A nanobody interface with a Paenibacillus phage tail terminator

The surface that this nanobody covers on its target, a phage tail terminator family protein from Paenibacillus, spans two helices and the strands and loops beside them. It is rich in threonine, serine and leucine, with several aspartates close by. Every structure described here is computed, and every statement about binding is an inference from those models rather than a measurement.

Target sequence: MVVINDVKDSVVSTIATTFPTIEVYDERMEQGFNEPCFFVLMFPVAHTKQRDRRYIRSHSFDIHYFNNDNYTACHDMAEQLYSLMDLITMDGKLIRGEAMTHEIVDGVLHFNVRYDFHVLRERAPGDKMQNLYQEGRLK

Starting nanobody sequence: QVQLQESGGGLVQPGGSLRLSCAASGSITIFDGMGWYRQPPGKQREWVATITLNGFINYADSVKGRFAISRDNAKNTVYLQMNDLKPEDTAVYYCNARRRSSSSWGQGTQVTVSS

In silico complex, binder last:
């Protein structure tokens, strides 16, 4: 079963693996971080009922990139993130990013991406979910 | 635990080429990415190149256009083709494989570029 932190860890690992010279933090820290760096922030997971026993679990992320208020670097990073986050690895499987957007605010890049999983519930109503998969996203 | 072993290092003249190999003892498809680092004499280890499982490739500026990283999942091996070698490329080269926050390292292979 895929848990919420597994998705977050996969996003962090993808960024850290791709940009190994740039520090990645998975929660907002106060002062004392070195630039350039990333902060990977996750929104609360949304759980949307579909039909029958099918649900969609949505995992939305706001990836912040700091590079000394350098707008050119932020634009360059945004282009890379659109390409990179489109398809990432989770435990050897590929998952596809959705609804990607970005904005540069006060010299800081904000990149948003969502990863959705279709979940099939067990027979009995109210049982916890047993399966997680990303329908139509794997090649 | 997957073990990594580098090979292909040696002595080469400036302008020459070498191909490094990193053989894994198990499947490399469990890793989010693999890459190469190097440690020049008397200096800190520095990143050289990364290849992610989905094929995204990134290079340090100092090697762009001269080095090429590739991967063969069937052979559980990652390669670094090094062309137009310069004296400043002299270093011990290490293979790295990353899964989440964990890294696996090889023992290193010496590359020496000297006339």
């Amino acid at each position: 079963m895929v848990v919420i932190n597994d998705v977050k860890d996969s996003v962090v690992s993808t960024i850290a693996t791709t940009f190994p010279t740039i520090e990645v933090y998975d929660e907002r820290m106060e002062q004392g971080f070195n630039e350039p760096c990333f902060f990977v922030l996750m929104f609360p997971v949304a759980h949307t009922k579909q039909r029958d026993r099918r649900y969609i679990r949505s995992h939305s992320f706001d990836i912040h990139y700091f590079n000394n208020d350098n707008y050119t670097a932020c634009h360059d990073m945004a282009e890379q993130l659109y390409s990179l986050m489109d398809l990432i690895t989770m435990d050897g499987k590929l998952i596809r990013g959705e609804a990607m957007t970005h904005e540069i605010v006060d010299g800081v890049l904000h990149f948003n991406v969502r990863y959705d999983f279709h979940v099939l519930r067990e027979r009995a109503p109210g049982d916890k979910m047993q399966n997680l998969y990303q329908e139509g996203r794997l090649k | 635990q997957v073990q990594l072993q580098e090979s292909g290092g040696g002595l080469v003249q400036p302008g020459g080429s070498l191909r490094l190999s990193c053989a894994a003892s198990g499947s490399i498809t469990i890793f989010d990415g693999m890459g190469w680092y190097r440690q020049p004499p008397g200096k800190q280890r520095e990143w050289v190149a990364t290849i992610t499982l989905n094929g995204f490739i990134n290079y340090a500026d100092s090697v762009k256009g001269r080095f090429a990283i590739s991967r063969d999942n069937a052979k559980n091996t990652v390669y670094l083709q090094m062309n137009d070698l310069k004296p400043e490329d002299t270093a011990v080269y290490y293979c790295n494989a990353r899964r989440r926050s964990s890294s696996s390292w090889g023992q290193g292979t010496q590359v020496t570029v000297s006339s």

Residues are numbered sequentially along each chain, without an antibody numbering scheme. All three of the binder's variable loops, CDR1 to CDR3, meet the target, and its framework residue Trp47 rests against target Pro20 and Thr21. Each mutant is made from and compared with the working design, the best sequence up to that point.

The first mutant combines N54Q and R100D. In CDR2, Asn54 hydrogen-bonds to the backbone of target Leu87; in CDR3, Arg100 forms salt bridges with target Asp6, Asp9 and Asp91, while its backbone bonds to Ser13. Predicted binding is essentially unchanged, and neither substitution is kept. Both hydrogen bonds survive, but Asp100 loses the salt bridges and lies near the like charge of Asp91, suggesting that those bridges contribute little overall.

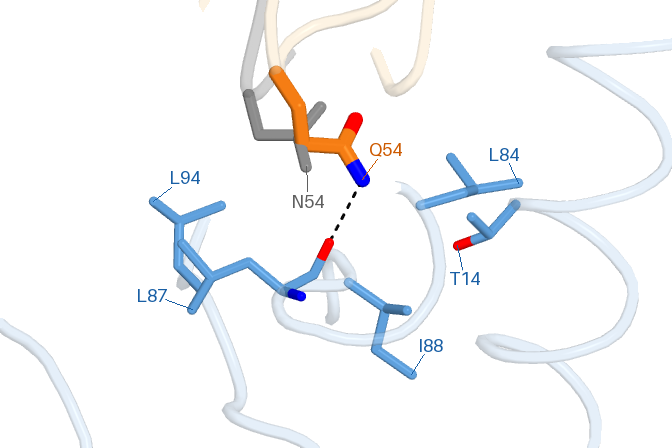
N54Q is shown among target Thr14, Leu84, Leu87, Ile88 and Leu94, with the old side chain gray, the new one orange and target residues blue. Dashes in these pictures mark polar contacts in a single prediction; the text follows the consensus of the predictions, so the two can differ.

F56K replaces a CDR2 phenylalanine that lies against target Thr18, Ser83 and Leu84. Predicted binding is far weaker. The nanobody can no longer be placed with confidence, probably because a flexible, charged lysine cannot cover this partly nonpolar patch as the ring does.

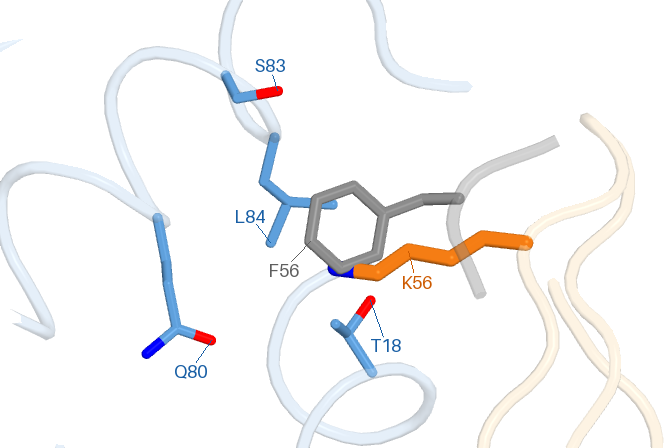
F56K is shown with target Thr18, Gln80, Ser83 and Leu84.

F56Y adds a hydroxyl to the same ring, while D32S shortens a CDR1 residue that hydrogen-bonds to target Ser13. The modelled interface deteriorates sharply. No reliable pose emerges, and the cost could lie in burying the hydroxyl, losing the aspartate, or both.

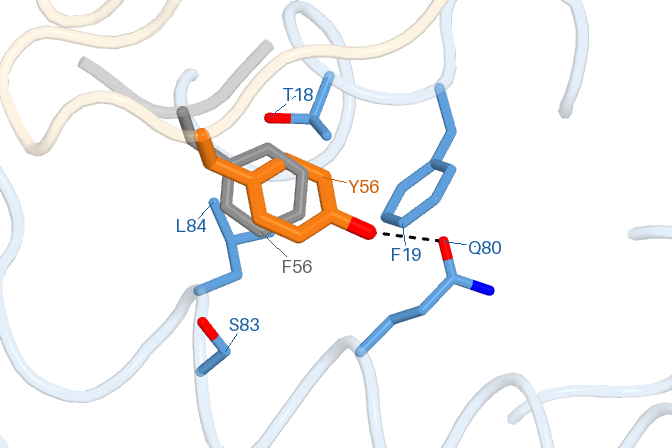
F56Y appears beside target Thr18, Phe19, Gln80, Ser83 and Leu84.

The next mutant pairs T52R, at a CDR2 residue that only grazes target Thr18, with F56H on the Thr18, Ser83 and Leu84 patch. It is expected to be a much weaker binder. Its placement is uncertain; a long arginine may be hard to accommodate, and histidine is more polar than phenylalanine.

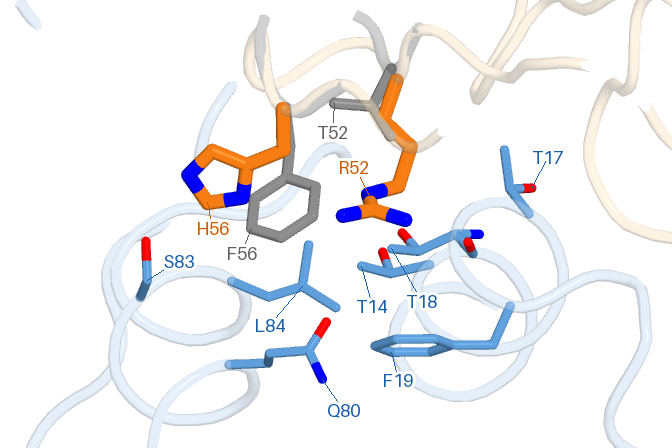
T52R and F56H are laid onto the working design's pose, near target Thr14, Thr17, Thr18, Ser83 and Leu84.

I30R alters a CDR1 residue with no consistent target contact, and R100L removes the arginine paired with the target's aspartates. Predicted binding is stronger, and this mutant becomes the working design. Arg30 makes no steady contact either, whereas Leu100 lies against target Asp9 and retains the backbone bond to Ser13. Leucine may pack here at a lower cost in lost hydration, although the two substitutions cannot be separated.

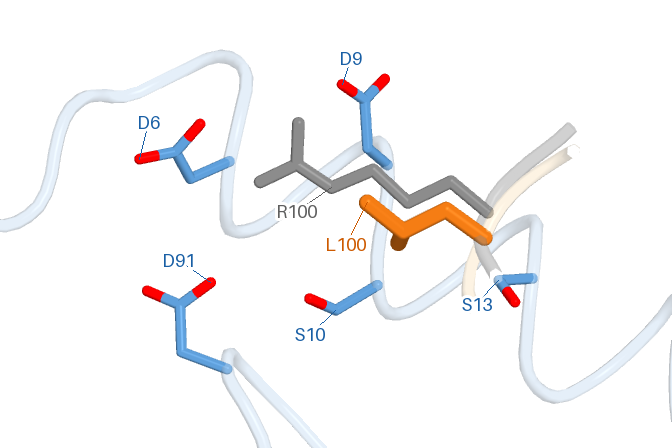
R100L is shown with target Asp6, Asp9, Ser10, Ser13 and Asp91.

L100H exchanges that leucine, resting on target Asp9, for a polar ring. Predicted binding is reduced. His100 keeps the same partners, so the contacts alone do not explain the loss.

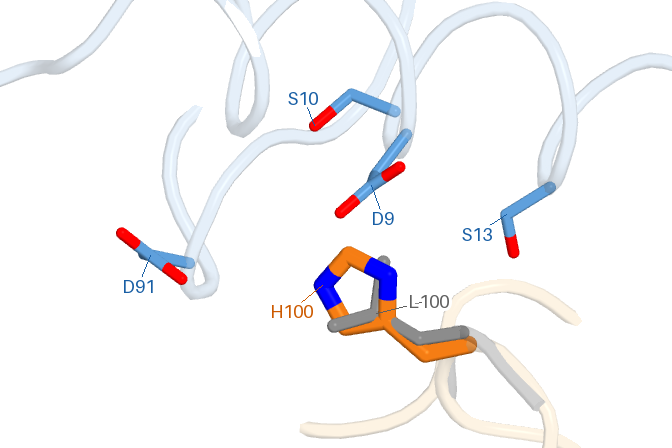
L100H appears beside target Asp9, Ser10, Ser13 and Asp91.

L53A and N54R change neighbours in CDR2: Leu53 touches target Thr89 and Leu94, and Asn54 both touches Leu87 and bonds to its backbone. The modelled interface deteriorates greatly. Ala53 scarcely reaches Thr89, and Arg54 stays against Leu87 but bonds to the backbone of target Ser83 instead. Binder Arg98 gains a hydrogen bond to target Thr17, while binder Thr50 loses its bond to that residue's backbone, which suggests that CDR2 sits differently.

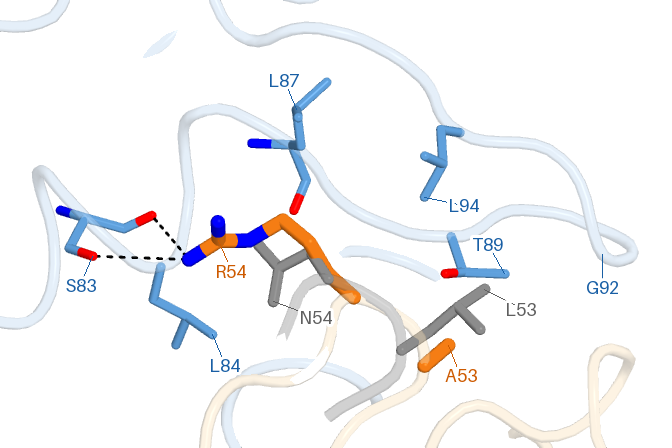
L53A and N54R are shown with target Ser83, Leu84, Leu87, Thr89, Gly92 and Leu94.

F31N affects a CDR1 residue that brushes target Thr89, and R98Y a CDR3 residue lying across target Ala16 and Thr17. Together they leave predicted binding far weaker. There is no dependable pose to inspect; tyrosine may fit the helix poorly, or Phe31 may be needed to shape its own loop.

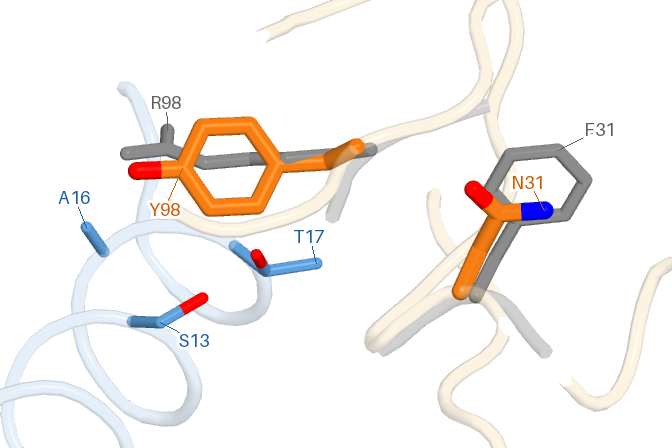
R98Y and F31N are shown with target Ser13, Ala16 and Thr17.

F56P removes the ring now covering target Thr18, Gln80, Ser83 and Leu84, while N58S shortens a residue that bonds to the Thr18 backbone and touches Phe19. This mutant is expected to bind much more weakly. The prediction does not settle on a binding mode, plausibly because both side chains lose reach and proline constrains the backbone.

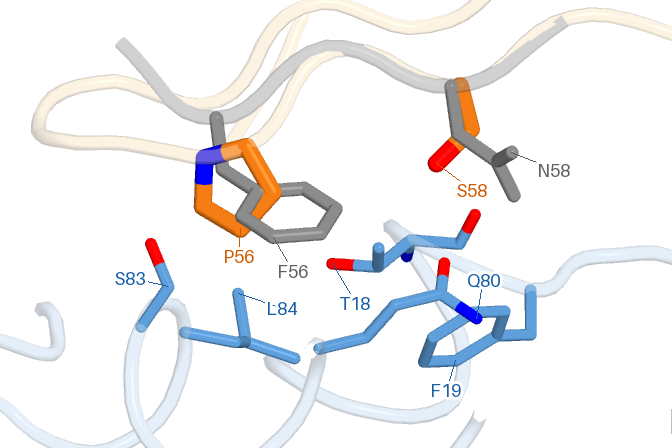
F56P and N58S are superimposed on the working design's pose, beside target Thr18, Phe19, Gln80, Ser83 and Leu84.

L100F puts an aromatic ring where leucine meets target Asp9. Predicted binding is greatly reduced. Phe100 retains the earlier contacts and also packs against target Ser13, so lost contact is not the explanation. Taken with histidine, the result suggests that rigid rings suit this site less well than leucine.

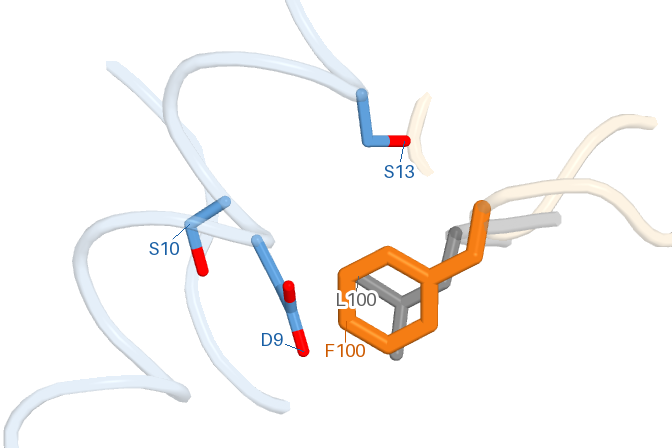
L100F appears with target Asp9, Ser10 and Ser13.

L53G deletes the side chain that touches target Thr89 and Leu94. The modelled interface improves, and the substitution enters the working design. Gly53 only skims those residues, while binder Asp32 gains packing against target Ser13. Glycine may let the loops settle more comfortably. The earlier loss with alanine could therefore reflect either its partner substitution, N54R, or a backbone freedom that only glycine offers.

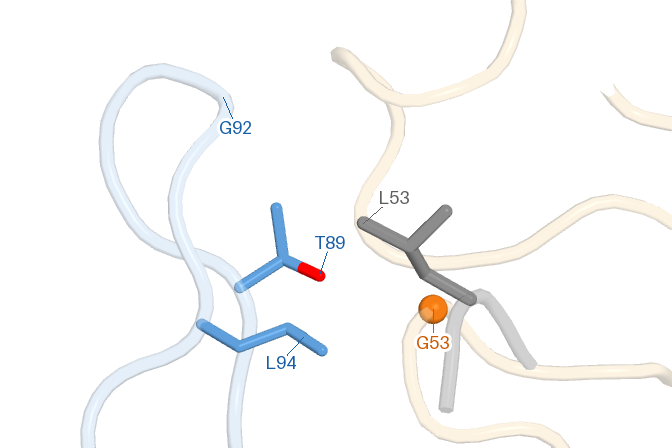
L53G is shown with target Thr89, Gly92 and Leu94.

F31H and G53D alter two residues in light contact with target Thr89, the glycine also skimming Leu94. Predicted binding is much weaker. Asp53 gains a hydrogen bond to Thr89, but His31 has no steady contact, binder Asp32 loses its packing against Ser13, and binder Thr50 its bond to the Thr17 backbone. The new bond apparently comes at the expense of the surrounding fit.

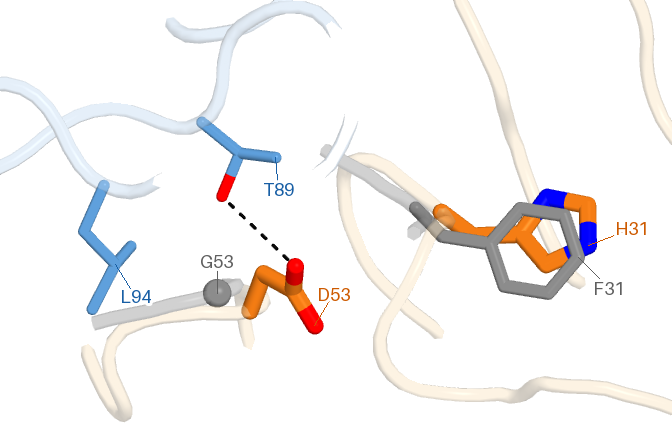
G53D and F31H appear with target Thr89 and Leu94.

T50E replaces the CDR2 threonine that bonds to the backbone of target Thr17 and nestles against Thr17 and Thr18. The modelled interface deteriorates severely. No convincing pose remains, probably because glutamate is too long and too charged for this close, neutral site.

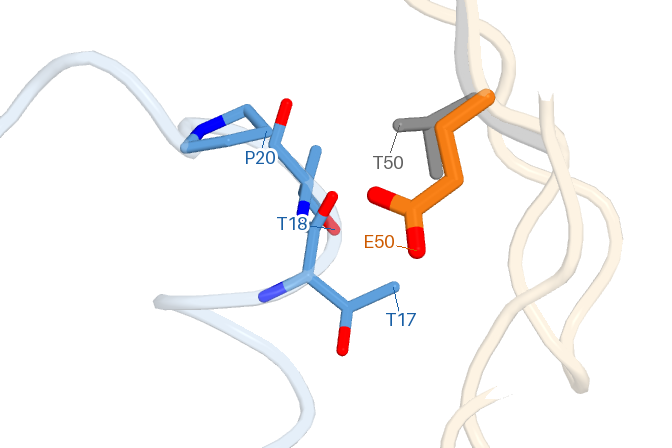
T50E is laid onto the working design's pose, near target Thr17, Thr18 and Pro20.

T52H changes a residue that now rests on target Leu84, and R99L removes a CDR3 arginine that forms a salt bridge with target Asp91. Predicted binding is improved, and both are carried forward. His52 hydrogen-bonds to target Thr14 and Thr89 and packs against these and Thr17, whereas Leu99 has no consistent contact. Binder Asp32 trades its packing against Ser13 for a bond to Thr89. Histidine's compact polar ring seems well matched to the threonines, though its effect is not isolated.

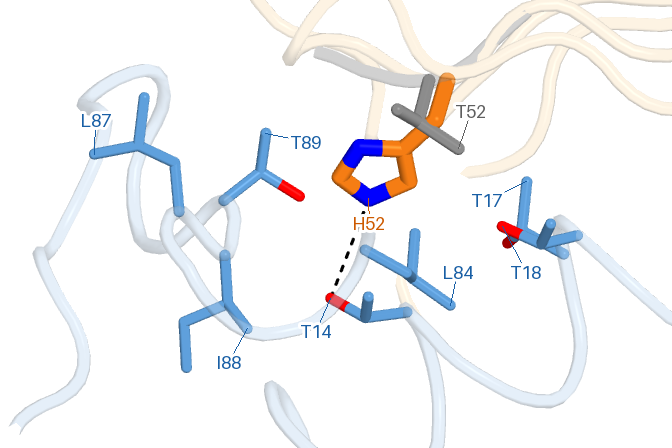
T52H is shown among target Thr14, Thr17, Thr18, Leu84 and Thr89.

D32H replaces the aspartate bonded to target Ser13 and Thr89, and G33S adds a side chain where glycine just reaches Thr17. The mutant is expected to be a far weaker binder. It cannot be positioned reliably, perhaps because the aspartate's bonds are disrupted or the added bulk crowds the helix.

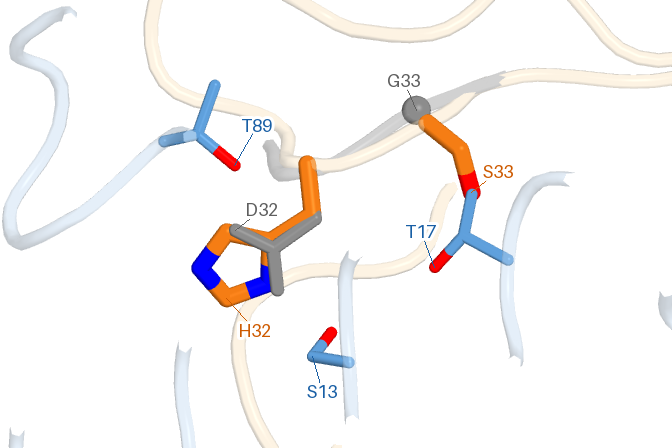
D32H and G33S are superimposed on the working design's pose, with target Ser13, Thr17 and Thr89.

R30D and F31L act at the interface's edge, where Arg30 now grazes target Gly92 and Phe31 grazes Thr89. Predicted binding is weaker. Both light contacts persist, but binder His52 loses its hydrogen bond to Thr89, suggesting an indirect effect of CDR1 on CDR2.

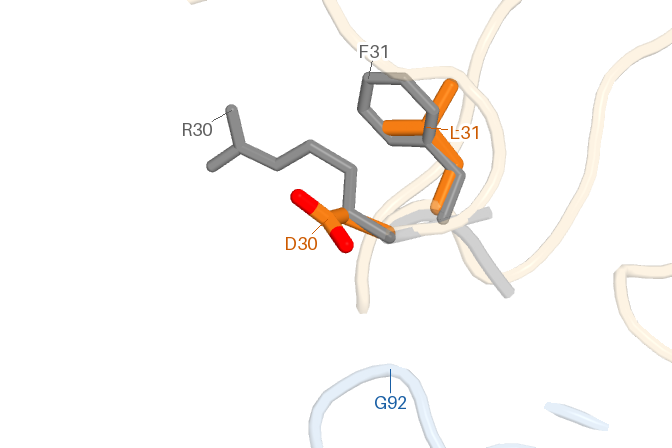
R30D and F31L are shown with target Gly92.

T50L removes the hydroxyl from the residue bonded to the backbone of target Thr17, while G53R introduces a long side chain where glycine skims Thr89 and Leu94. Predicted binding is sharply reduced. The pose becomes uncertain; leucine cannot make a side-chain hydrogen bond, and either substitution could cause crowding.

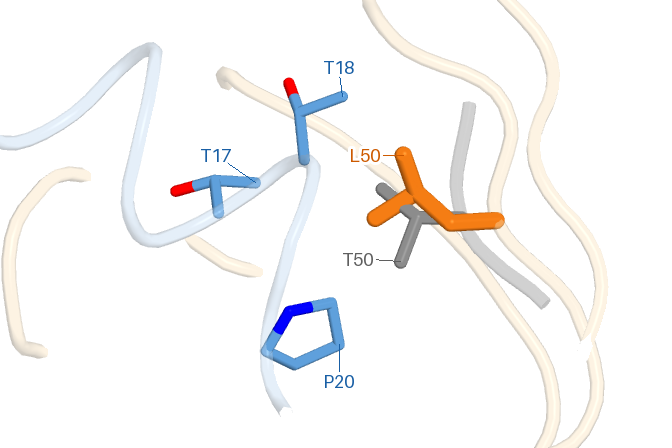
T50L appears beside target Thr17, Thr18 and Pro20.

The best design overall carries I30R, T52H, L53G, R99L and R100L. Its interface is modelled with confidence, and it is expected to be a far stronger binder than the starting nanobody.

Final sequence: QVQLQESGGGLVQPGGSLRLSCAASGSITRFDGMGWYRQPPGKQREWVATIHGNGFINYADSVKGRFAISRDNAKNTVYLQMNDLKPEDTAVYYCNARLLSSSSWGQGTQVTVSS

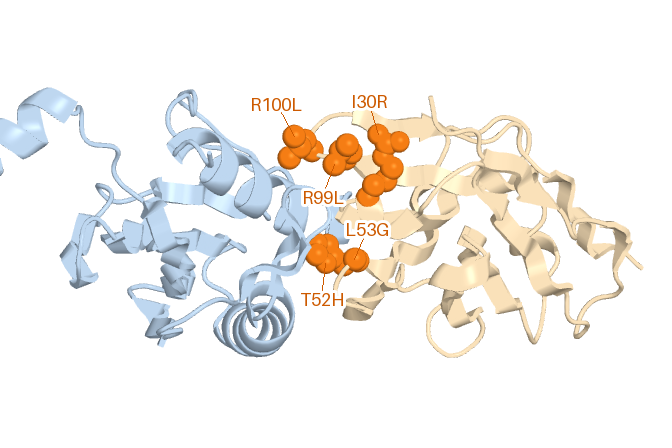
The whole final complex is shown with the target pale blue, the binder pale orange and the side chains that differ from the start as orange spheres.

Against this target, the predictions favor an interface centred on CDR2. They favor a small hydrogen-bonding side chain at binder position 50 against target Thr17, and a nonpolar ring at 56 over Thr18, Gln80, Ser83 and Leu84; a charged replacement at either is very costly on its own. Glycine is preferred to leucine at 53. Histidine at 52 among the target's threonines, and amides at 54 and 58 that bond to its backbone, complete the loop, although the evidence for these comes from paired substitutions.

Around this centre, the favored design keeps binder Asp32 bonded to target Ser13 and Thr89, Arg98 against Thr17, and the unvaried Trp47 over Pro20 and Thr21. At position 100 the predictions prefer leucine to either ring tried, and the salt bridges from 99 and 100 appear dispensable. They counsel caution in replacing Phe31 or adding bulk at 33, 50 and 53. Close packing and hydrogen bonds to the target's hydroxyls and backbone appear to matter more than matching its negative charges.